The binder covered a surface of the ribonuclease P protein component from an unclassified Achromatium, where a helix and several strands presented aromatic and aliphatic side chains bordered by lysines and arginines. All structures and binding outcomes described here were computed, and none was measured.

Target sequence: MDTQKQLKFPKTARLRSKSEYQAVFSFSCKVVSHILIVFAKPNTHDSARLGLAISRRCSKLAVERNRIKRVLRQAFRLIRYQLPKLDLVVVCKPVASQVTNSVLSDAFLTQITKVCRRSCAELS

Starting design, a 68-residue minibinder with three helices: QSEEEIEALYKKVYKKLKKKLGEENGEIVMNVFQGFFEDGDEDGEETPESMEEFADSLAEAFKKRLQQ

A model of the two together, with the target as the first chain:
């Protein structure tokens, strides 16, 4: 197994289509912080999947949007197979562009833990 | 699509989302909508109609979850 391949964010870990994003909102459970919001919906795939919503409304600087994406994707990749089978959409608030990589990663992991403990699959 | 046309579409969509969902929720859905299209660098071009259709579908999905 290629170690560089394990660092990549594979297509099977991503939400990519309009219908996949819409589906998360139709069912969704939501957890909110001052940095970011996580929406979740159970899926029938082999693992958790991540969709990001990081726009110019979060930061007008492309370098900052790309930084946020890299931090979140890396954090997700490391825990992906330990999570329940959830489709997750993460919306970043403007504060996300103002915090360090460590703070951003910790905020993300905290919200993911909350979503998993609430078990959006257990909601009726 | 020119940058001016995209910005005009975004303004139109945002007004609709705020009217349907309120200020806070309209902002959230607008972030998802705008982030979806701004993440892709090299996809085929979307028509304004398909973009508005997606915005409507997101708003409807979000509104459905707001109802008890």
């Amino acid at each position: 197994m290629d170690t560089q391949k394990q660092l990549k964010f594979p297509k099977t870990a991503r939400l990519r289509s309009k219908s996949e994003y819409q589906a998360v909102f139709s069912f969704s459970c939501k957890v909110v912080s001052h940095i970011l919001i996580v929406f979740a919906k159970p899926n029938t795939h082999d693992s958790a999947r991540l969709g990001l919503a990081i726009s110019r409304r979060c930061s007008k600087l492309a370098v900052e949007r790309n930084r946020i994406k890299r931090v979140l994707r890396q954090a997700f990749r490391l825990i992906r197979y330990q999570l329940p089978k959830l489709d997750l959409v993460v919306v970043c608030k403007p504060v996300a562009s103002q915090v360090t990589n460590s703070v951003l990663s910790d905020a993300f992991l905290t919200q993911i833990t909350k979503v998993c403990r609430r078990s959006c699959a257990e909601l009726s | 699509q020119s940058e001016e046309e995209i910005e005009a579409l975004y303004k139109k969509v945002y007004k609709k989302l705020k009217k349907k969902l309120g200020e806070e929720n309209g902002e959230i859905v607008m972030n998802v909508f705008q982030g979806f299209f701004e993440d892709g660098d090299e996809d085929g071009e979307e028509t304004p109609e398909s973009m508005e259709e997606f915005a409507d579908s997101l708003a409807e999905a979000f509104k459905k979850r707001l109802q008890q």

At the start, binder residues I28 and V32 of helix 2 and A61 and F62 of helix 3 lay over a hydrophobic patch formed by target F25, I37, F39 and A53. Binder Y14, E27, M30, N31 and Q34 gathered around target R57 in an adjacent loop. Each variant was made from the running best, initially this design, and compared with it.

The first variant carried S50N in helix 3, and the prediction amounted to a neutral change. Serine and asparagine both only grazed target K18, so exchanging one small polar side chain for another altered little. The substitution was not kept.

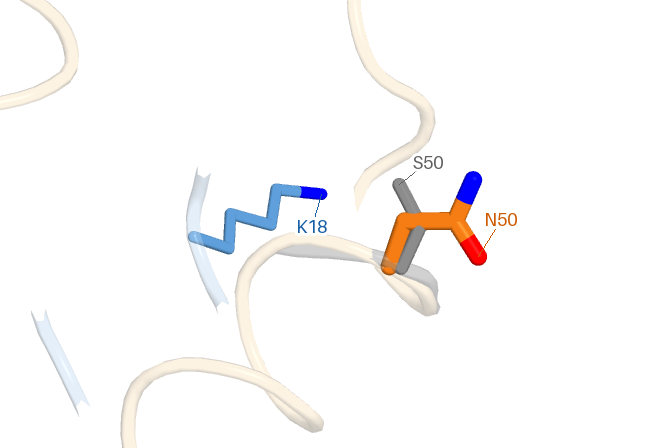
Binder substitution S50N is shown near target K18, with the old side chain in gray, the new one in orange and the target in blue. Each close-up shows one of several predicted models, with close polar atoms joined by dashes; the text counts only contacts that most of the models share.

In the presence of L58I, also in helix 3, predicted binding appeared diminished. Leucine had rested against target Q22, whereas the isoleucine variant could not be placed reliably on the target. Isoleucine branches closer to the backbone and favors helices less, which may have spoiled the fit despite its equal size. L58 was retained.

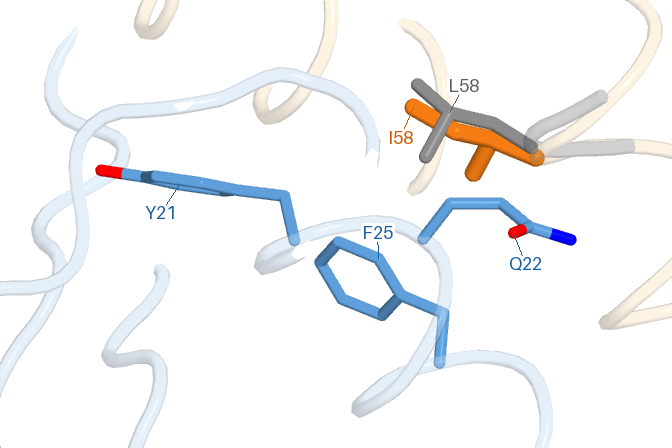
Binder substitution L58I is shown with target Y21, Q22 and F25.

The expected effect of V32L, in helix 2, was weaker binding. Valine had contacted target F25 and A53, while leucine kept F25 but reached V91 in place of A53. Binder I28 and F62 also lost contact with target F39, and binder A61 with target Q22. The longer side chain probably propped its neighbors away from the surface, and the starting design remained the running best.

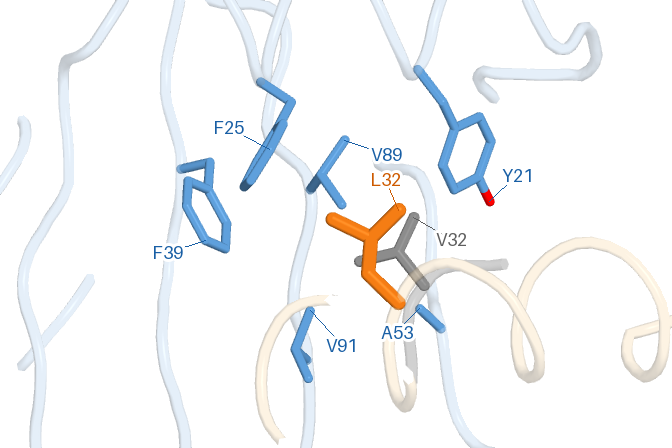
Binder substitution V32L is shown among target Y21, F25, F39, A53, V89 and V91.

The G35S variant, also altered in helix 2, was predicted to be a better binder than the running best. Glycine had only skimmed target I54 and S55, but serine settled against both and against A53. Binder N31 gained hydrogen bonds to the backbone of target S55 and C92, and binder I28 reached target V91. A small side chain plausibly filled a gap and steadied the helix, since glycine leaves the backbone unusually flexible. G35S was carried forward.

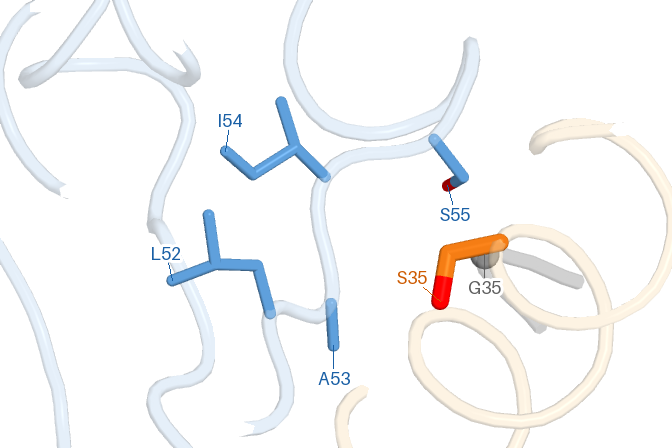
Binder substitution G35S is shown beside target L52, A53, I54 and S55.

The next variant combined Y14E and K20E in helix 1 with F36Y and F37Y in helix 2, and the computed result was an improvement. At binder position 14, a salt bridge to target R57 replaced the tyrosine's hydrogen bond and packing. Binder Y37 formed a hydrogen bond with target K18, against which phenylalanine had simply rested, while Y36 kept target K18 and Y21 but lost S17. Binder position 20 had no lasting contact in either form.

Elsewhere, binder V29 met target F25, binder L58 met target Y21, and the binder's own K18 came near the like charge of target R57. Added acidic and hydroxyl groups may have suited this basic surface, but no single substitution could be credited. All four were carried forward.

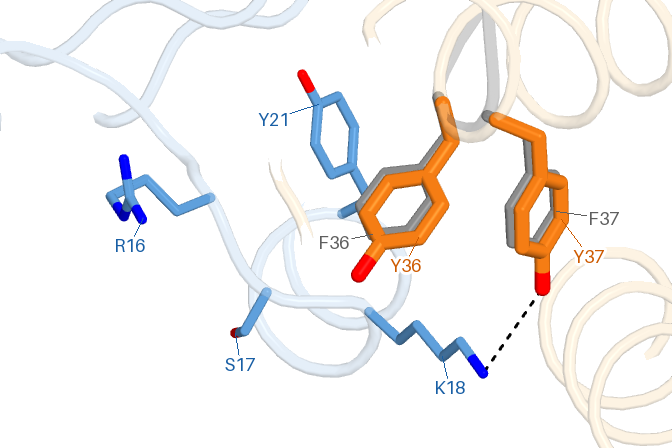
Binder substitutions F36Y and F37Y are shown with target R16, S17, K18 and Y21.

With I28P, V32S, E46A and R65Y present together, modelled binding appeared greatly diminished. No dependable bound arrangement emerged, leaving only the former contacts to interpret. Binder I28 had covered target I37, F39 and V91, and V32 had covered target Y21, F25 and A53. Binder loop residue E46 had paired with target K18, and R65 had donated hydrogen bonds to the backbone of target F27 and S28. Proline may have distorted helix 2 while serine removed hydrophobic surface, although the effects were not separable. The variant was discarded.

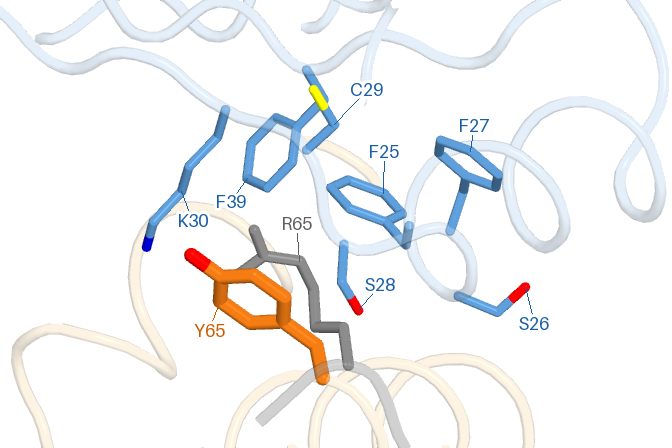
Binder substitution R65Y is shown with target F25 through K30 and F39.

The predicted effect of N31L, in helix 2, was much weaker binding. Leucine still lay against target R57 and V91, but it could not reproduce the asparagine's hydrogen bonds to the target S55 side chain and the S55 and C92 backbone. Binder Y37 gained packing with target K18, while binder I28, S57 and L58 lost target V91, Q22 and Y21, respectively. Because the two side chains are similar in size, the result pointed to the polar amide as the important feature. N31 was retained.

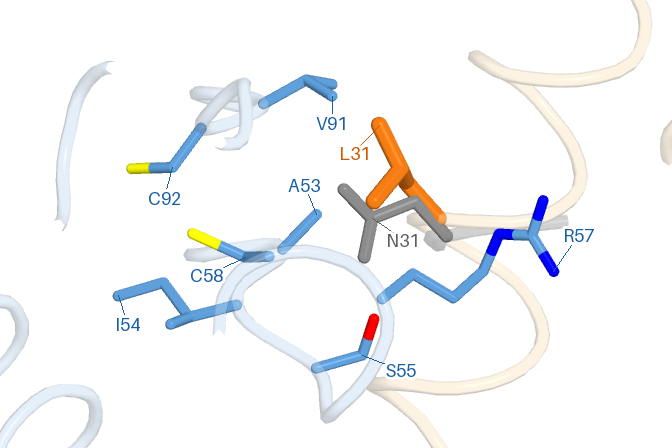
Binder substitution N31L is shown with target residues including S55, R57, V91 and C92.

The variant bearing E14V, N31F, E38Q and F62I was computed to be a far worse binder than the running best. Its position on the target was uncertain. The substitutions removed the charge that paired with target R57 and the amide at binder position 31, neutralized a glutamate lying against target S55 and R56, and took away a ring that contacted target F25 and F39. Given the N31L result, losing the asparagine was a plausible cause, though the others may have contributed. None was kept.

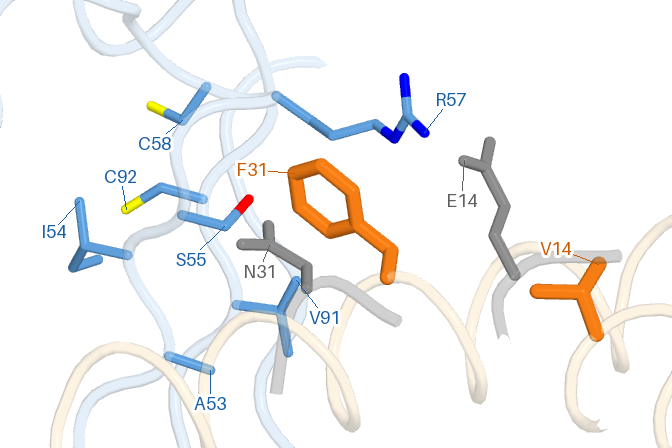
Binder substitutions N31F and E14V are shown with target residues including S55, R57, V91 and C92.

For E14M together with L58P, the prediction was a large setback. Binder E14 had formed a salt bridge with target R57, and L58 had lain across target Y21, Q22 and F25, but the new contacts could not be established with confidence. Proline lacks the backbone hydrogen needed within a helix and may have disrupted helix 3, although its effect was not isolated. The running best was unchanged.

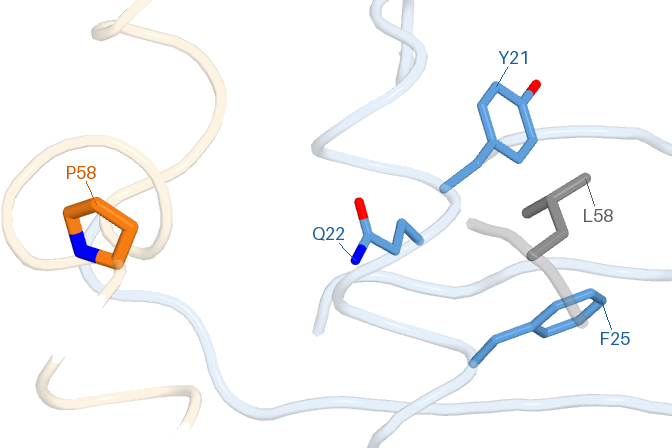
Binder substitution L58P is shown near target Y21, Q22 and F25, with the variant laid onto the earlier design's pose.

In the presence of S57G and R65M, both in helix 3, predicted binding appeared enhanced. Binder R65 had made hydrogen bonds to the target backbone but had also held a positive charge near target K30. Methionine gave up those bonds and lay against target S28 and F39. Glycine at binder position 57 largely withdrew from target Q22, which binder F54 now contacted, and binder Q68 gained a hydrogen bond to target S28. Relief of repulsion and added nonpolar contact offered a reasonable explanation, though neither substitution was tested alone. Both were carried forward.

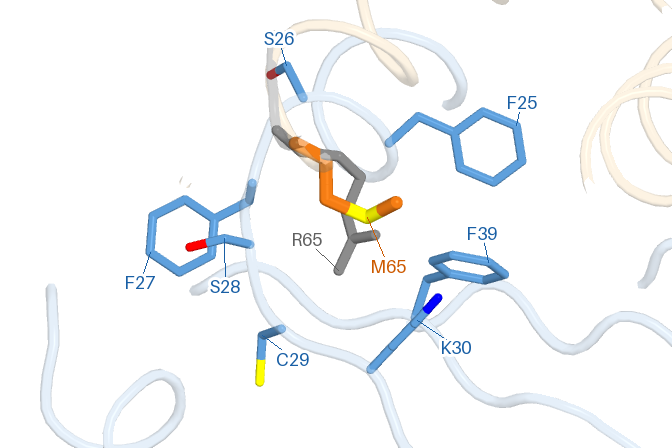
Binder substitution R65M is shown with target F25 through K30 and F39.

The expected effect of combining E27R, V32L, S35A and E38A along helix 2 was much weaker binding. The variant found no well-defined position on the target. E27R put a positive charge where glutamate had paired with target R57, and V32L repeated a substitution already disfavored alone. The alanines trimmed side chains that had together contacted target A53 through R56. Repulsion and poorer fit may both have contributed, and the variant was dropped.

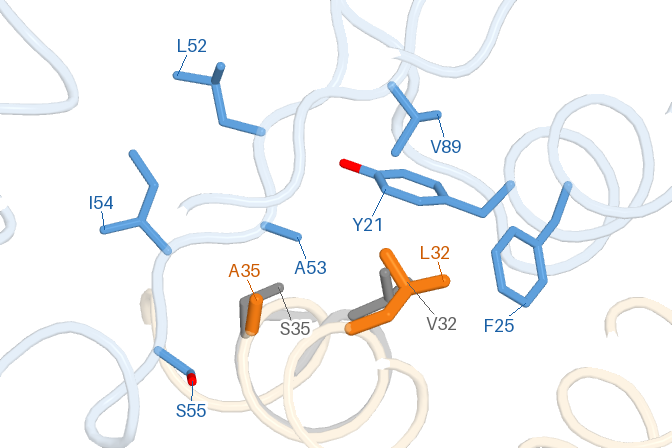
Binder substitutions V32L and S35A are shown with target residues including Y21, F25, A53, I54 and S55.

The L9V variant was predicted to be about as good a binder as the running best. Neither leucine nor valine at this helix 1 position made sustained contact with the target, which was consistent with the lack of effect. L9 was retained.

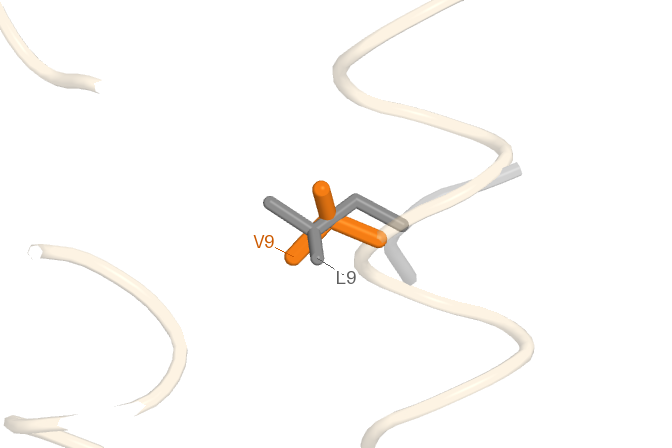
Binder substitution L9V is shown with no target residue close enough to be drawn.

For Q34E, in helix 2, the computed result was a neutral change. Glutamine had rested on target S55 and R57, and glutamate made a hydrogen bond to S55 and added a salt bridge to R57. Binder N31 gained contact with target A53, and binder S35 gained hydrogen bonds to the backbone of target L52 and I54. However, binder S35 and E38 lost their packing against target S55, and E38 lost its bond to the target R56 backbone. Gains and losses may have cancelled, and the substitution was not kept.

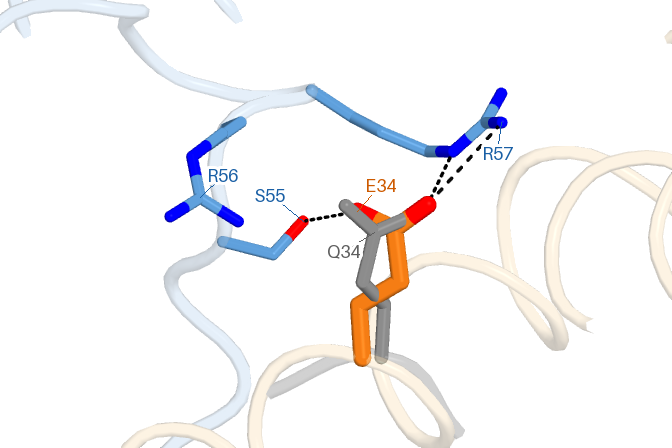
Binder substitution Q34E is shown with target S55, R56 and R57.

With I6T in helix 1 and D41A in the loop after helix 2, modelled binding appeared essentially unaffected. Binder position 6 had no stable contact before or after. Alanine lost the aspartate's salt bridge with target R14 and a backbone hydrogen bond with target R16, perhaps at little cost because water competes for such peripheral interactions. Neither substitution was adopted.

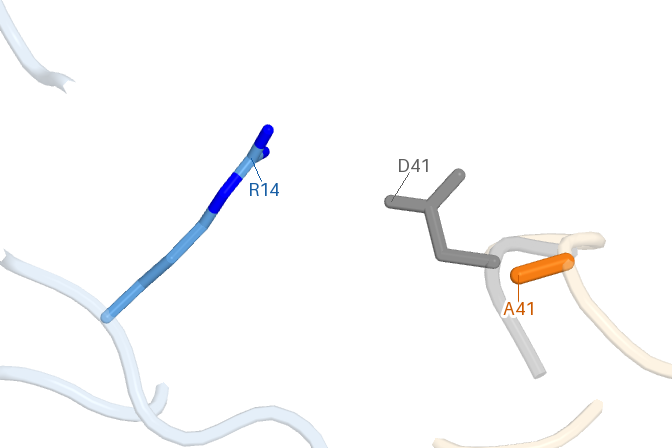
Binder substitution D41A is shown near target R14.

E14F, Q34M, S50T and G57S together were expected to make binding neither stronger nor weaker. Binder F14 stayed against target R57 without the salt bridge, and M34 kept R57 while exchanging target S55 for R56. Binder positions 50 and 57 remained in marginal contact with target K18 and Q22, respectively. Binder N31 and S35 gained hydrogen bonds to the target backbone and binder K18 moved away from target R57, but binder F54 and L58 lost target Q22. These shifts may have balanced, and they suggested that neither E14 nor G57 was indispensable. The running best was retained.

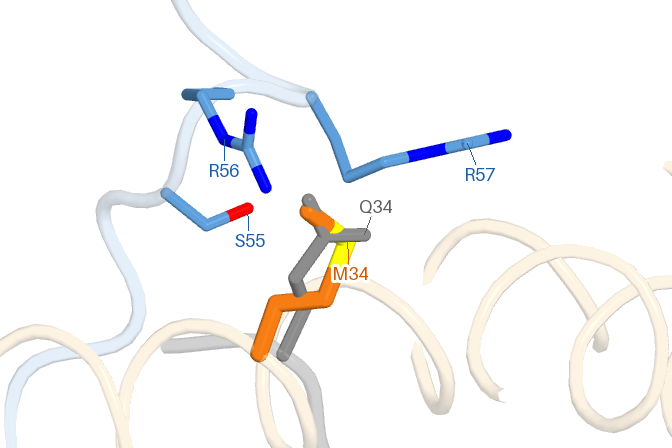
Binder substitution Q34M is shown with target S55, R56 and R57.

The variant with D41A alone was predicted to bind about as well as the running best. The loop contacts with target R14 and R16 again disappeared, supporting the inference that they added little. The substitution was not kept.

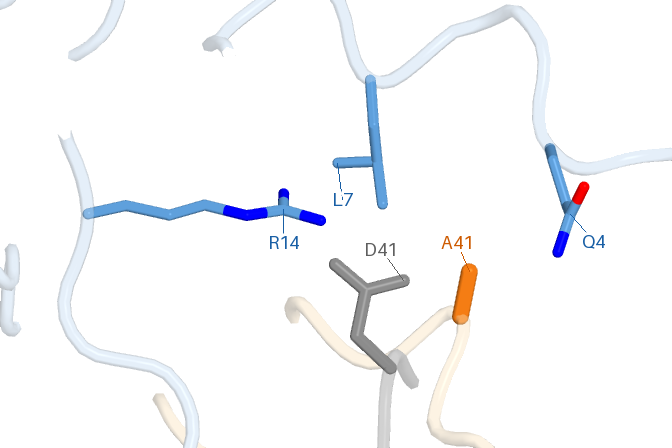
Binder substitution D41A is shown with target Q4, L7 and R14.

The best design overall carried Y14E, K20E, G35S, F36Y, F37Y, S57G and R65M. It was predicted to bind far better than the starting design, and its interface was modelled with confidence.

Final sequence: QSEEEIEALYKKVEKKLKKELGEENGEIVMNVFQSYYEDGDEDGEETPESMEEFADGLAEAFKKMLQQ

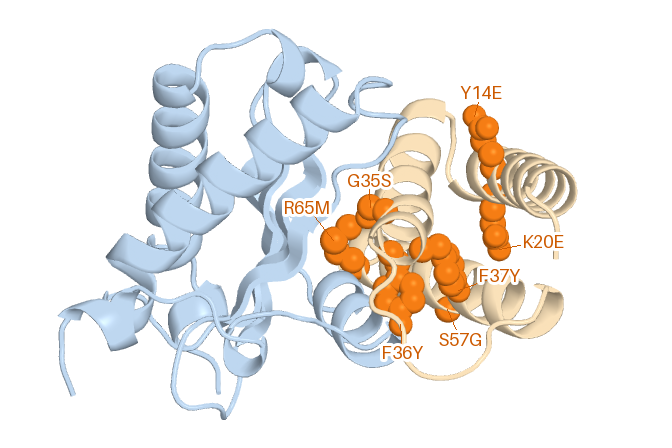
The whole final complex is shown with the target in pale blue, the binder in pale orange and the side chains that differ from the start as orange spheres.

Overall, the predictions favored a binder that joined precise polar contacts to closely fitted hydrophobic packing. Single substitutions gave the clearest support for asparagine at binder position 31, bonded to target S55 and C92, and for serine over glycine at position 35. They also favored valine over leucine at binder position 32 and leucine over isoleucine at 58, both facing target Y21 and F25. Binder I28 and F62 completed the hydrophobic cover, but were changed only in combinations.

Grouped substitutions gave less direct support for tyrosines at binder positions 36 and 37, near target K18, and for uncharged methionine at 65, near target K30 and F39. Around target R57, the best design kept the acidic binder E27, while positions 14 and 34 accepted either acidic or hydrophobic side chains. Binder positions 6, 9, 41 and 50 tolerated the changes tried, and a salt bridge gained or lost did not by itself foretell the outcome. The predictions argued against a hydrophobic replacement for binder N31 and extra bulk at position 32, and, less directly, against a positive charge at 27 or proline within either of the main contacting helices.